The target is a two-component sensor histidine kinase from Halalkalibacter akibai, possibly just one domain of it.

Target sequence: MSRMLELLGKMLRIGLSKGDSIITIEKELTYLDYYMRIQKIQLEDRFEFKIDSPKELEHYYIPKLTLQPFVENAVIHGFQDGRKGKVTISVQEEANHLIIKVIDNGIGFNTLTPSKNKLHTGGYGIRNVIERLDVYFGKETSVNVMNREEGGIMVLIRIPKVKEQSGIQHTTA

Starting nanobody, numbered sequentially along the chain: EVQLVESGGGLVQAGESLRLSCAASGSDYIIDYMGWYRQPPGKQREGVAAIWGRILFIYAESVKGRFAISKANAKNTVYLQMNSLRPEDTAVYYCKVEDRGVDYWGQGTQVTVSS

This is the structural model for those sequences.
């Protein structure tokens, strides 16, 4: 109980950072680590979480909570078959872009419709992230979602490298 | 009511390409979700590719890297570029859109890939 409350407090500090709509990848991954520790407690260790992120890439910036809805979705749907769940996050670079993957070992999906039940946590989480990324980056970003041959889902997020907190500009409508 | 007009199917040889298109009419709104499904001979219908908004792309693993979905919002038209076609891609391809919570399906277009 005390450990869970401590983790929740750390998550709220990051999630409620006043004035910061853009944070480092390091902070986003830290938030996800706290989230995953809470999930491991609630799921009684039926779940594994791995982050493969080079330290030199963690100083780049992304919109806050960009990865969170994809990780939440992976936990909810990747765990449903009763097998031990595993979620992996990797961060790599490719020229002027970052390639971020969220990979689970769950059932996958049989339809390609982003439904409330399959690509959605707590309402409109994934749709909100997609709309926000489109506003920030437009055609410089993409999100690709696919079933994996070995089972589970891969989400591939391609975003431009942003070196400074003031380096992201909103596109005007 | 939304009406869907599919085109671009046909008979091709393995390794060739086809481009499917599906134009949605009867909506005054930009349709956010548009996608393609297929039904291979003797099998159930399966999802192939979908696009939500402008930047969310969803692909079946079997077509990743070979097929590309795109959308022209001004025309409410979705396209499927199918490259490096294989005989196992033979199927009736169906367009699906979701407009304001209602699913609409096209009539299907046959794609046949011979070896």
């Amino acid at each position: 109980m005390s450990r869970m409350l401590e983790l929740l407090g750390k998550m709220l500090r990051i999630g409620l950072s006043k004035g910061d709509s853009i944070i480092t990848i390091e902070k986003e991954l830290t938030y996800l680590d706290y989230y995953m520790r809470i999930q491991k407690i609630q799921l009684e260790d039926r779940f594994e979480f791995k982050i493969d992120s080079p330290k030199e890439l963690e100083h780049y910036y992304i919109p806050k909570l960009t990865l969170q809805p994809f990780v939440e979705n992976a936990v909810i749907h990747g765990f449903q078959d009763g097998r031990k769940g595993k979620v992996t996050i990797s961060v790599q670079e490719e020229a002027n872009h970052l390639i971020i993957k969220v990979i689970d070992n769950g059932i996958g999906f049989n339809t390609l419709t982003p439904s409330k039940n399959k690509l959605h946590t707590g309402g409109y989480g994934i749709r909100n992230v997609i709309e926000r990324l489109d506003v920030y980056f437009g055609k410089e970003t993409s999100v690709n979602v696919m079933n994996r041959e070995e089972g589970g889902i891969m989400v591939l997020i391609r975003i431009p490298k942003v070196k400074e907190q003031s380096g992201i500009q909103h596109t005007t409508a | 009511e939304v009406q869907l007009v599919e085109s671009g199917g046909g008979l091709v040889q393995a390794g060739e390409s086809l481009r499917l298109s599906c134009a949605a009419s009867g909506s005054d709104y930009i349709i956010d979700y548009m996608g393609w499904y297929r039904q291979p001979p003797g099998k159930q219908r399966e999802g192939v590719a979908a696009i939500w908004g402008r930047i969310l792309f969803i692909y079946a693993e079997s077509v990743k890297g070979r097929f590309a979905i795109s959308k022209a919002n001004a025309k409410n038209t979705v396209y499927l570029q199918m490259n490096s076609l294989r005989p196992e891609d033979t199927a009736v391809y169906y367009c699906k859109v979701e407009d304001r919570g209602v699913d609409y399906w096209g009539q299907g277009t046959q794609v046949t890939v011979s070896s």

All structures and binding effects described here are computed, not measured.

What does Ile55His do in the nanobody's CDR2? It brings a large predicted loss, and the model can no longer place the binder reliably. Ile55 rests against the target's Ile130, Leu133, Asp134 and Thr141, and its backbone hydrogen-bonds to the target's Val143. A polar ring is probably a poor substitute in this partly greasy niche.

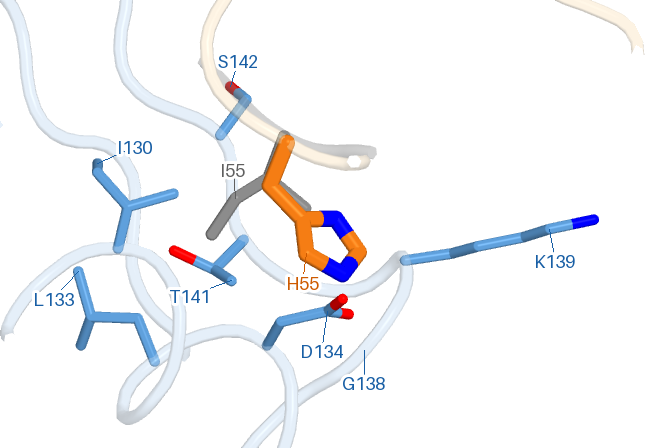
Ile55His overlaid on the earlier pose, with the old side chain gray, the new one orange and target residues, including Ile130, Leu133 and Asp134, blue. Dashes in these pictures mark polar contacts in a single prediction; the text goes by what most predictions agree on, which may be fewer bonds.

How does Phe57Trp, also in CDR2, fare? The variant is much less likely to bind, by the model, and has no dependable pose. Phe57 lies against the target's Ser142, while its backbone pairs with Val143 and Val145 of the same target strand. The larger ring may disturb that pairing.

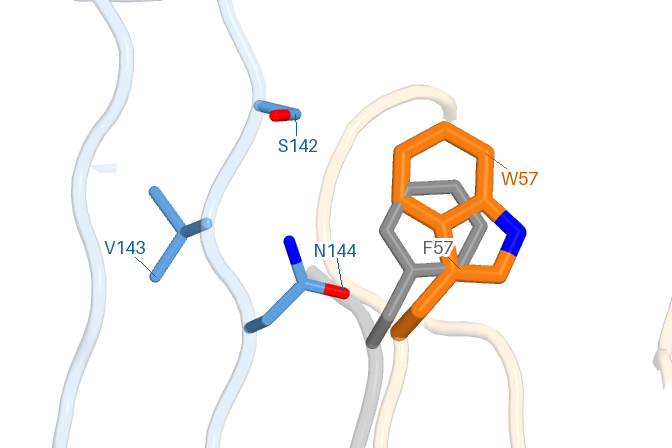
Phe57Trp beside the target's Ser142, Val143 and Asn144.

What about Ala50Ile and Trp52Ala together in CDR2? They are predicted to weaken binding sharply, leaving the pose uncertain. Ala50 touches the target's Leu112, and Trp52 covers its Pro114, Arg127 and Ile130. Crowding at the first site or a gap at the second could be responsible.

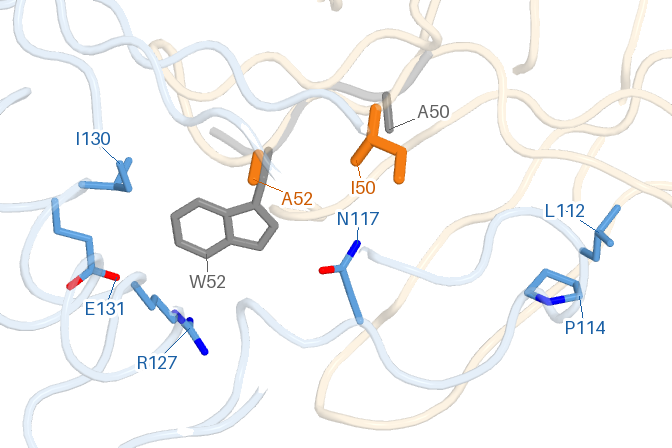
Ala50Ile and Trp52Ala with the target's Leu112, Pro114, Arg127 and Ile130.

What happens with Asp32Trp in CDR1? The result is a large predicted gain, and this becomes the best design so far. Asp32 has no lasting contact with the target, whereas tryptophan lies across Arg127, Ile130 and Glu131 on a target helix. Its broad ring plausibly suits both the isoleucine and the carbon stems of the charged residues.

The binder also shifts. Its Tyr33 gives up a hydrogen bond to the target's Leu112 and contact with Pro114, and its Trp52 leaves the target's Arg127. The new packing apparently outweighs these losses.

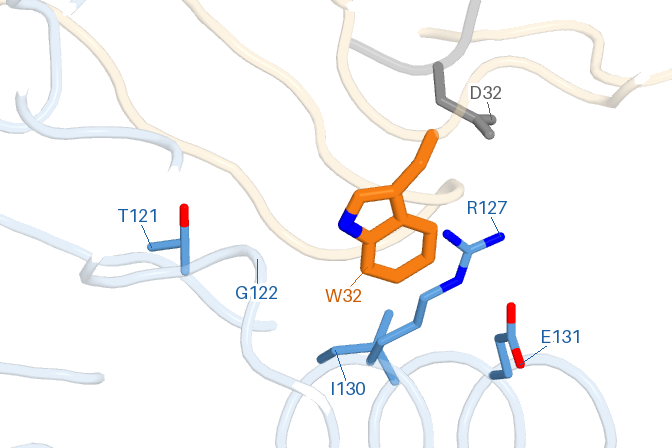
Asp32Trp with the target's Arg127, Ile130 and Glu131.

On this new base, what do Trp32Tyr and Phe57Ile do? The predicted effect is strongly negative, with no clear docking position. Tyrosine offers the target helix a smaller ring, and isoleucine replaces the flat ring that now lies on the target's Ser142 and Asn144. Either change could cost important packing.

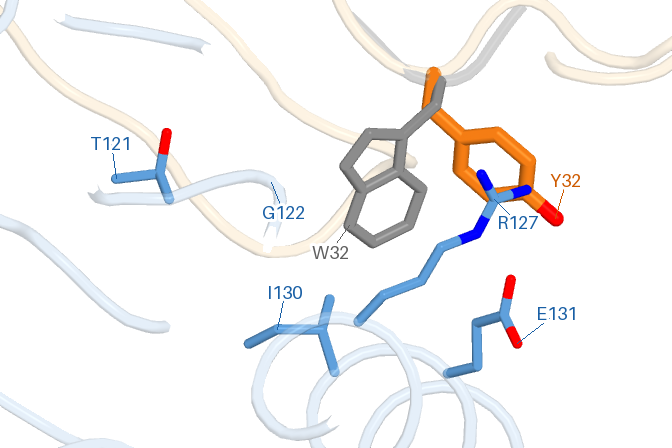
Trp32Tyr overlaid on the earlier pose, near the target's Arg127, Ile130 and Glu131.

How does the binder respond to Tyr59Ser in CDR2? This change is expected to reduce affinity. Tyr59 only grazes the target's Asn144, and serine only brushes its Val145. However, the binder's Phe57 loses its packing against the target's Ser142 and Asn144, so the tyrosine may matter by keeping a neighbor in position.

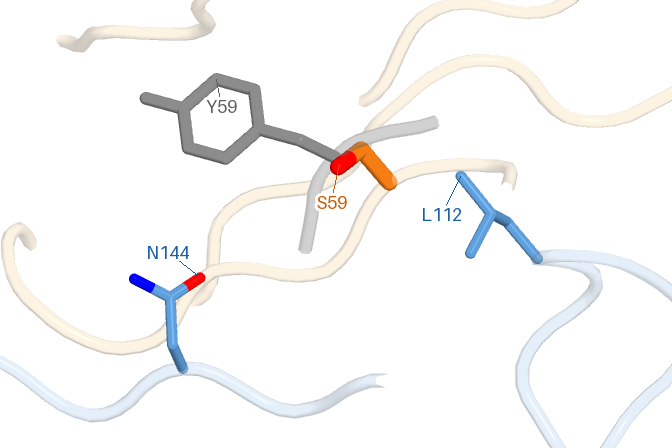
Tyr59Ser with the target's Leu112 and Asn144.

What comes of pairing Leu56Met with Tyr59Gln in CDR2? A large predicted loss follows, and the model finds no convincing complex. Leu56 sits against the target's Ile130 and Val143, bridging helix and strand. Flexible methionine may fill that space less well, but glutamine also removes the ring at binder position 59, so the cause stays open.

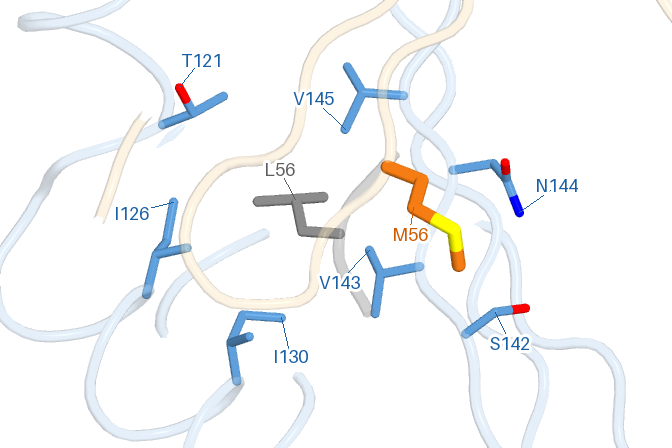
Leu56Met overlaid on the earlier pose, near the target's Ile130, Val143 and Val145.

And Leu56Trp by itself? It is predicted to weaken binding greatly, again without a trustworthy pose. Tryptophan is hydrophobic too, but it is probably too bulky for the space leucine occupies between the target's Ile130 and Val143.

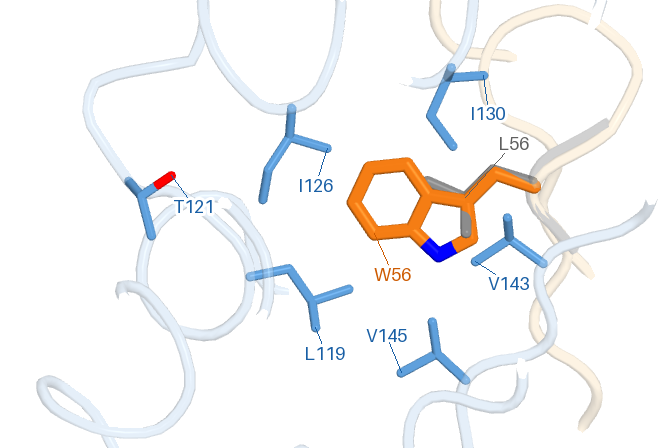
Leu56Trp among the target's Ile126, Ile130, Val143 and Val145.

What if Leu56Phe is combined with Trp32Asp? By the model, this design is far less likely to bind. Phenylalanine keeps leucine's contacts and adds the target's Leu119 and Val145, but the restored aspartate loses the hold on the target helix. The pose moves, with the binder's Tyr33 and Tyr37 gaining contacts on the target's Leu112 loop. Undoing the earlier gain could explain the result, so it says little about phenylalanine itself.

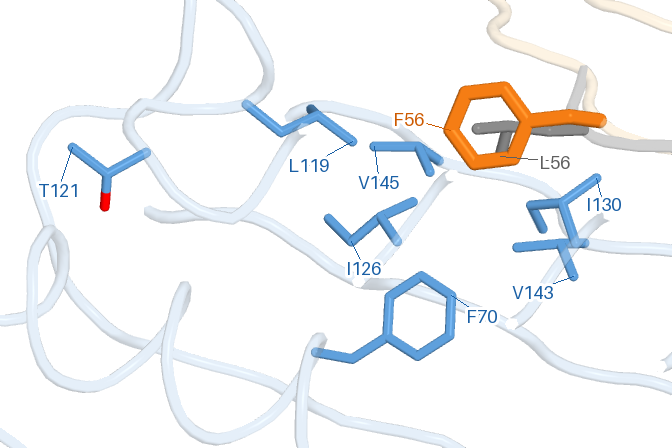
Leu56Phe with the target's Leu119, Ile130, Val143 and Val145.

How do Tyr33His in CDR1 and Ile58Leu in CDR2 work out? Their predicted effect is negative. Tyr33 hardly reaches the target's Asn117, while histidine settles against its Pro114. Leucine keeps isoleucine's contact with the target's Val145 and adds Phe109. The binder's Tyr37 and Leu56 gain packing too, so the contacts do not explain the loss.

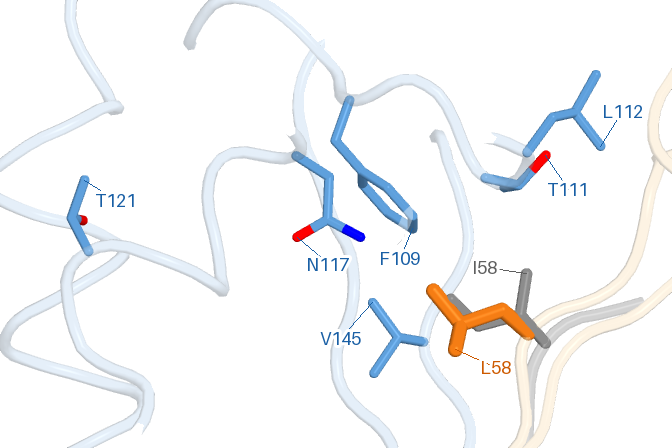
Ile58Leu with the target's Phe109, Leu112 and Val145.

What do the neighboring changes Ile58Val and Tyr59Asn produce? They are expected to reduce affinity substantially. The binder shifts, and position 58 trades packing on the target's Val145 for a backbone hydrogen bond to it. Asparagine only skims the target's Asn147. As with serine at position 59, the binder's Phe57 comes off the target's Ser142 and Asn144, which fits a supporting role for Tyr59, although the shorter valine may contribute.

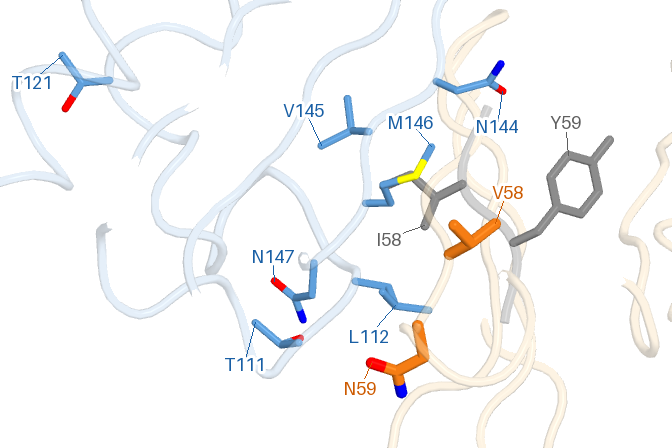
Ile58Val and Tyr59Asn near the target's Asn144, Val145 and Asn147.

Where do Arg54Tyr in CDR2 and Glu98Gln in CDR3 lead? They give a large predicted loss and an unresolved pose. Arg54 lies against the target's Asp134 and forms a salt bridge with it, which neutral tyrosine cannot do. Glu98 has no consistent target contact here, making the arginine the likelier explanation.

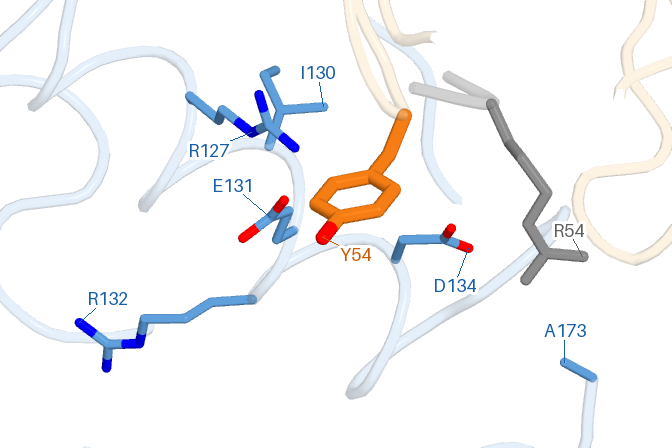
Arg54Tyr overlaid on the earlier pose, near the target's Glu131 and Asp134.

What is the effect of Trp32Val with Ile55Met? It is predicted to be strongly negative, and the binder's placement becomes unreliable. Valine is probably too small to span the target's Arg127, Ile130 and Glu131. Methionine meanwhile replaces a compact, branched side chain beside the target's Leu133. Their separate effects are unknown.

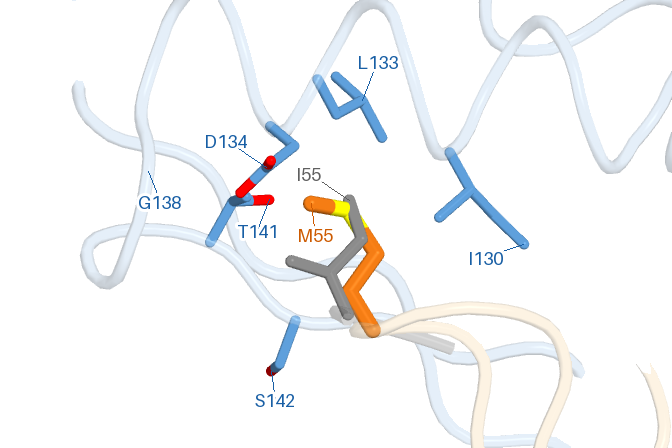
Ile55Met with the target's Ile130, Leu133, Asp134 and Thr141.

How does Arg54Val perform alone? Binding is predicted to weaken markedly, with no settled pose. Valine has neither the reach nor the charge to pair with the target's Asp134. Because nothing else changes, this is more direct evidence that the arginine matters.

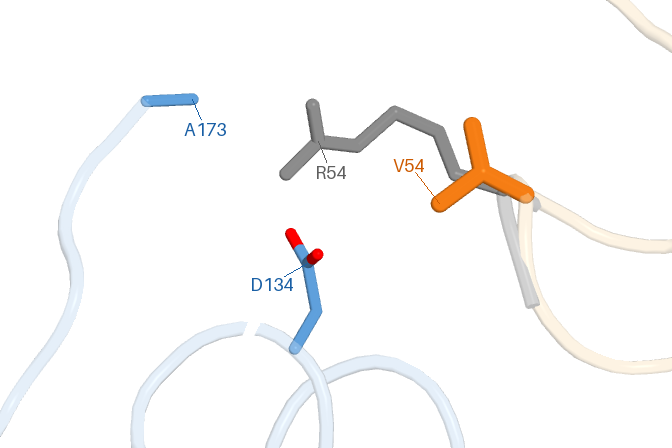
Arg54Val with the target's Asp134.

What about two tryptophans in CDR2, Ala50Trp and Arg54Trp? The model makes this variant much less likely to bind and cannot dock it with confidence. Ala50 has no persistent target contact at this stage, and a big ring there may crowd its surroundings. Like tyrosine and valine, tryptophan at binder position 54 cannot form the salt bridge to the target's Asp134.

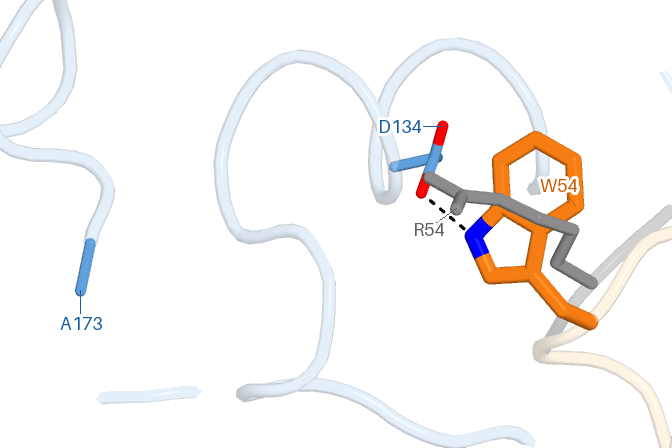
Arg54Trp with the target's Asp134.

What follows from Tyr33Trp in CDR1 with Trp52Glu in CDR2? The pair is expected to enhance affinity and becomes the best design so far. Where Tyr33 merely grazes the target's Asn117, tryptophan lies against Leu119 and His120 and hydrogen-bonds to the Leu119 backbone. Trp52 by now simply leans on the target's Thr121, whereas glutamate hydrogen-bonds to its backbone and side chain.

The binder's Ala50 also meets the target's Leu119, Leu56 reaches the target's Val145, and Ile58 moves from that valine to the target's His120. A closer grip on this stretch of the target may explain the gain, though neither change can be credited alone.

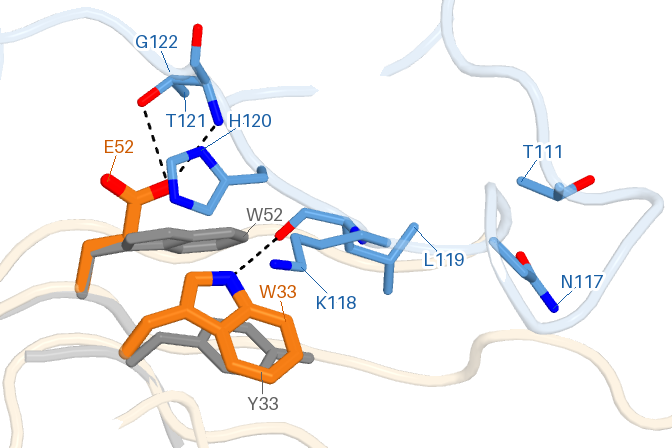
Tyr33Trp and Trp52Glu with the target's Leu119, His120 and Thr121.

With those retained, what do Glu98Tyr and Arg100Lys do in CDR3? They bring a predicted gain and are kept. Glu98, which now forms a salt bridge with the target's Lys118, gives way to a ring resting on the target's Thr113 and Pro114. Neither arginine nor lysine at binder position 100 makes a steady contact.

The pose adjusts: the binder's Trp33, Ala50 and Ile58 leave the target's Leu119, and Trp33 instead lies against the target's Leu112 and Thr113, hydrogen-bonding to the Leu112 backbone. Aromatic packing on this loop seems to outweigh the lost salt bridge, though the two changes are not tested apart.

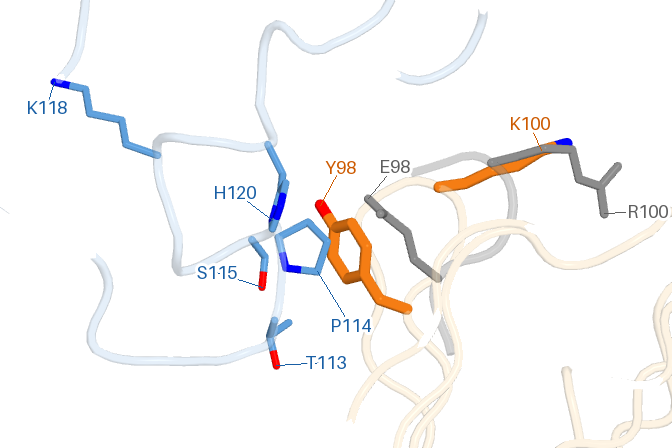
Glu98Tyr and Arg100Lys with the target's Thr113, Pro114 and Lys118.

This design is the best overall, carrying Asp32Trp, Tyr33Trp, Trp52Glu, Glu98Tyr and Arg100Lys. Its interface is modelled with confidence, and it is far more likely to bind than the starting nanobody, by the model.

Final sequence: EVQLVESGGGLVQAGESLRLSCAASGSDYIIWWMGWYRQPPGKQREGVAAIEGRILFIYAESVKGRFAISKANAKNTVYLQMNSLRPEDTAVYYCKVYDKGVDYWGQGTQVTVSS

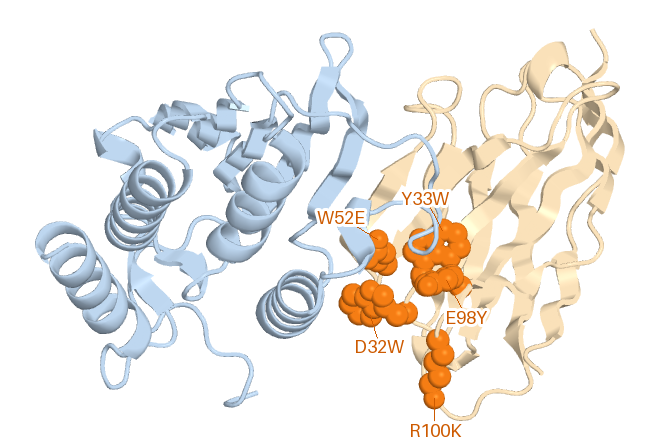
The final complex, with the target pale blue, the binder pale orange and side chains that differ from the start as orange spheres.

The predictions favor a binder that holds three parts of this target. On the helix, they favor a broad aromatic, Trp32, across the target's Arg127, Ile130 and Glu131, and a long positive side chain, Arg54, at the target's Asp134. Between helix and strand, they favor the branched hydrophobic Ile55 and Leu56 around the target's Ile130. The backbones of Ile55 and Phe57 pair with the target strand at Val143 and Val145, while Phe57's ring covers the target's Ser142 and Asn144, apparently supported by Tyr59.

On the target loop from Leu112 to Pro114, the favored design places the aromatic Trp33 and Tyr98. Its Ala50 and Ile58 touch the target's Leu112, and its Tyr37 and Lys96 hydrogen-bond to the target's Thr113. The evidence for these residues is less direct, and Glu52 and Lys100 have no clear role in the final interface.

The predictions argue against shrinking binder positions 32 or 59, removing the charge at 54, putting histidine at 55, or forcing tryptophan into 56 or 57. Here, large rings are favored where the binder initially makes little contact, while the already engaged stretch from Arg54 to Tyr59 is best left as it is.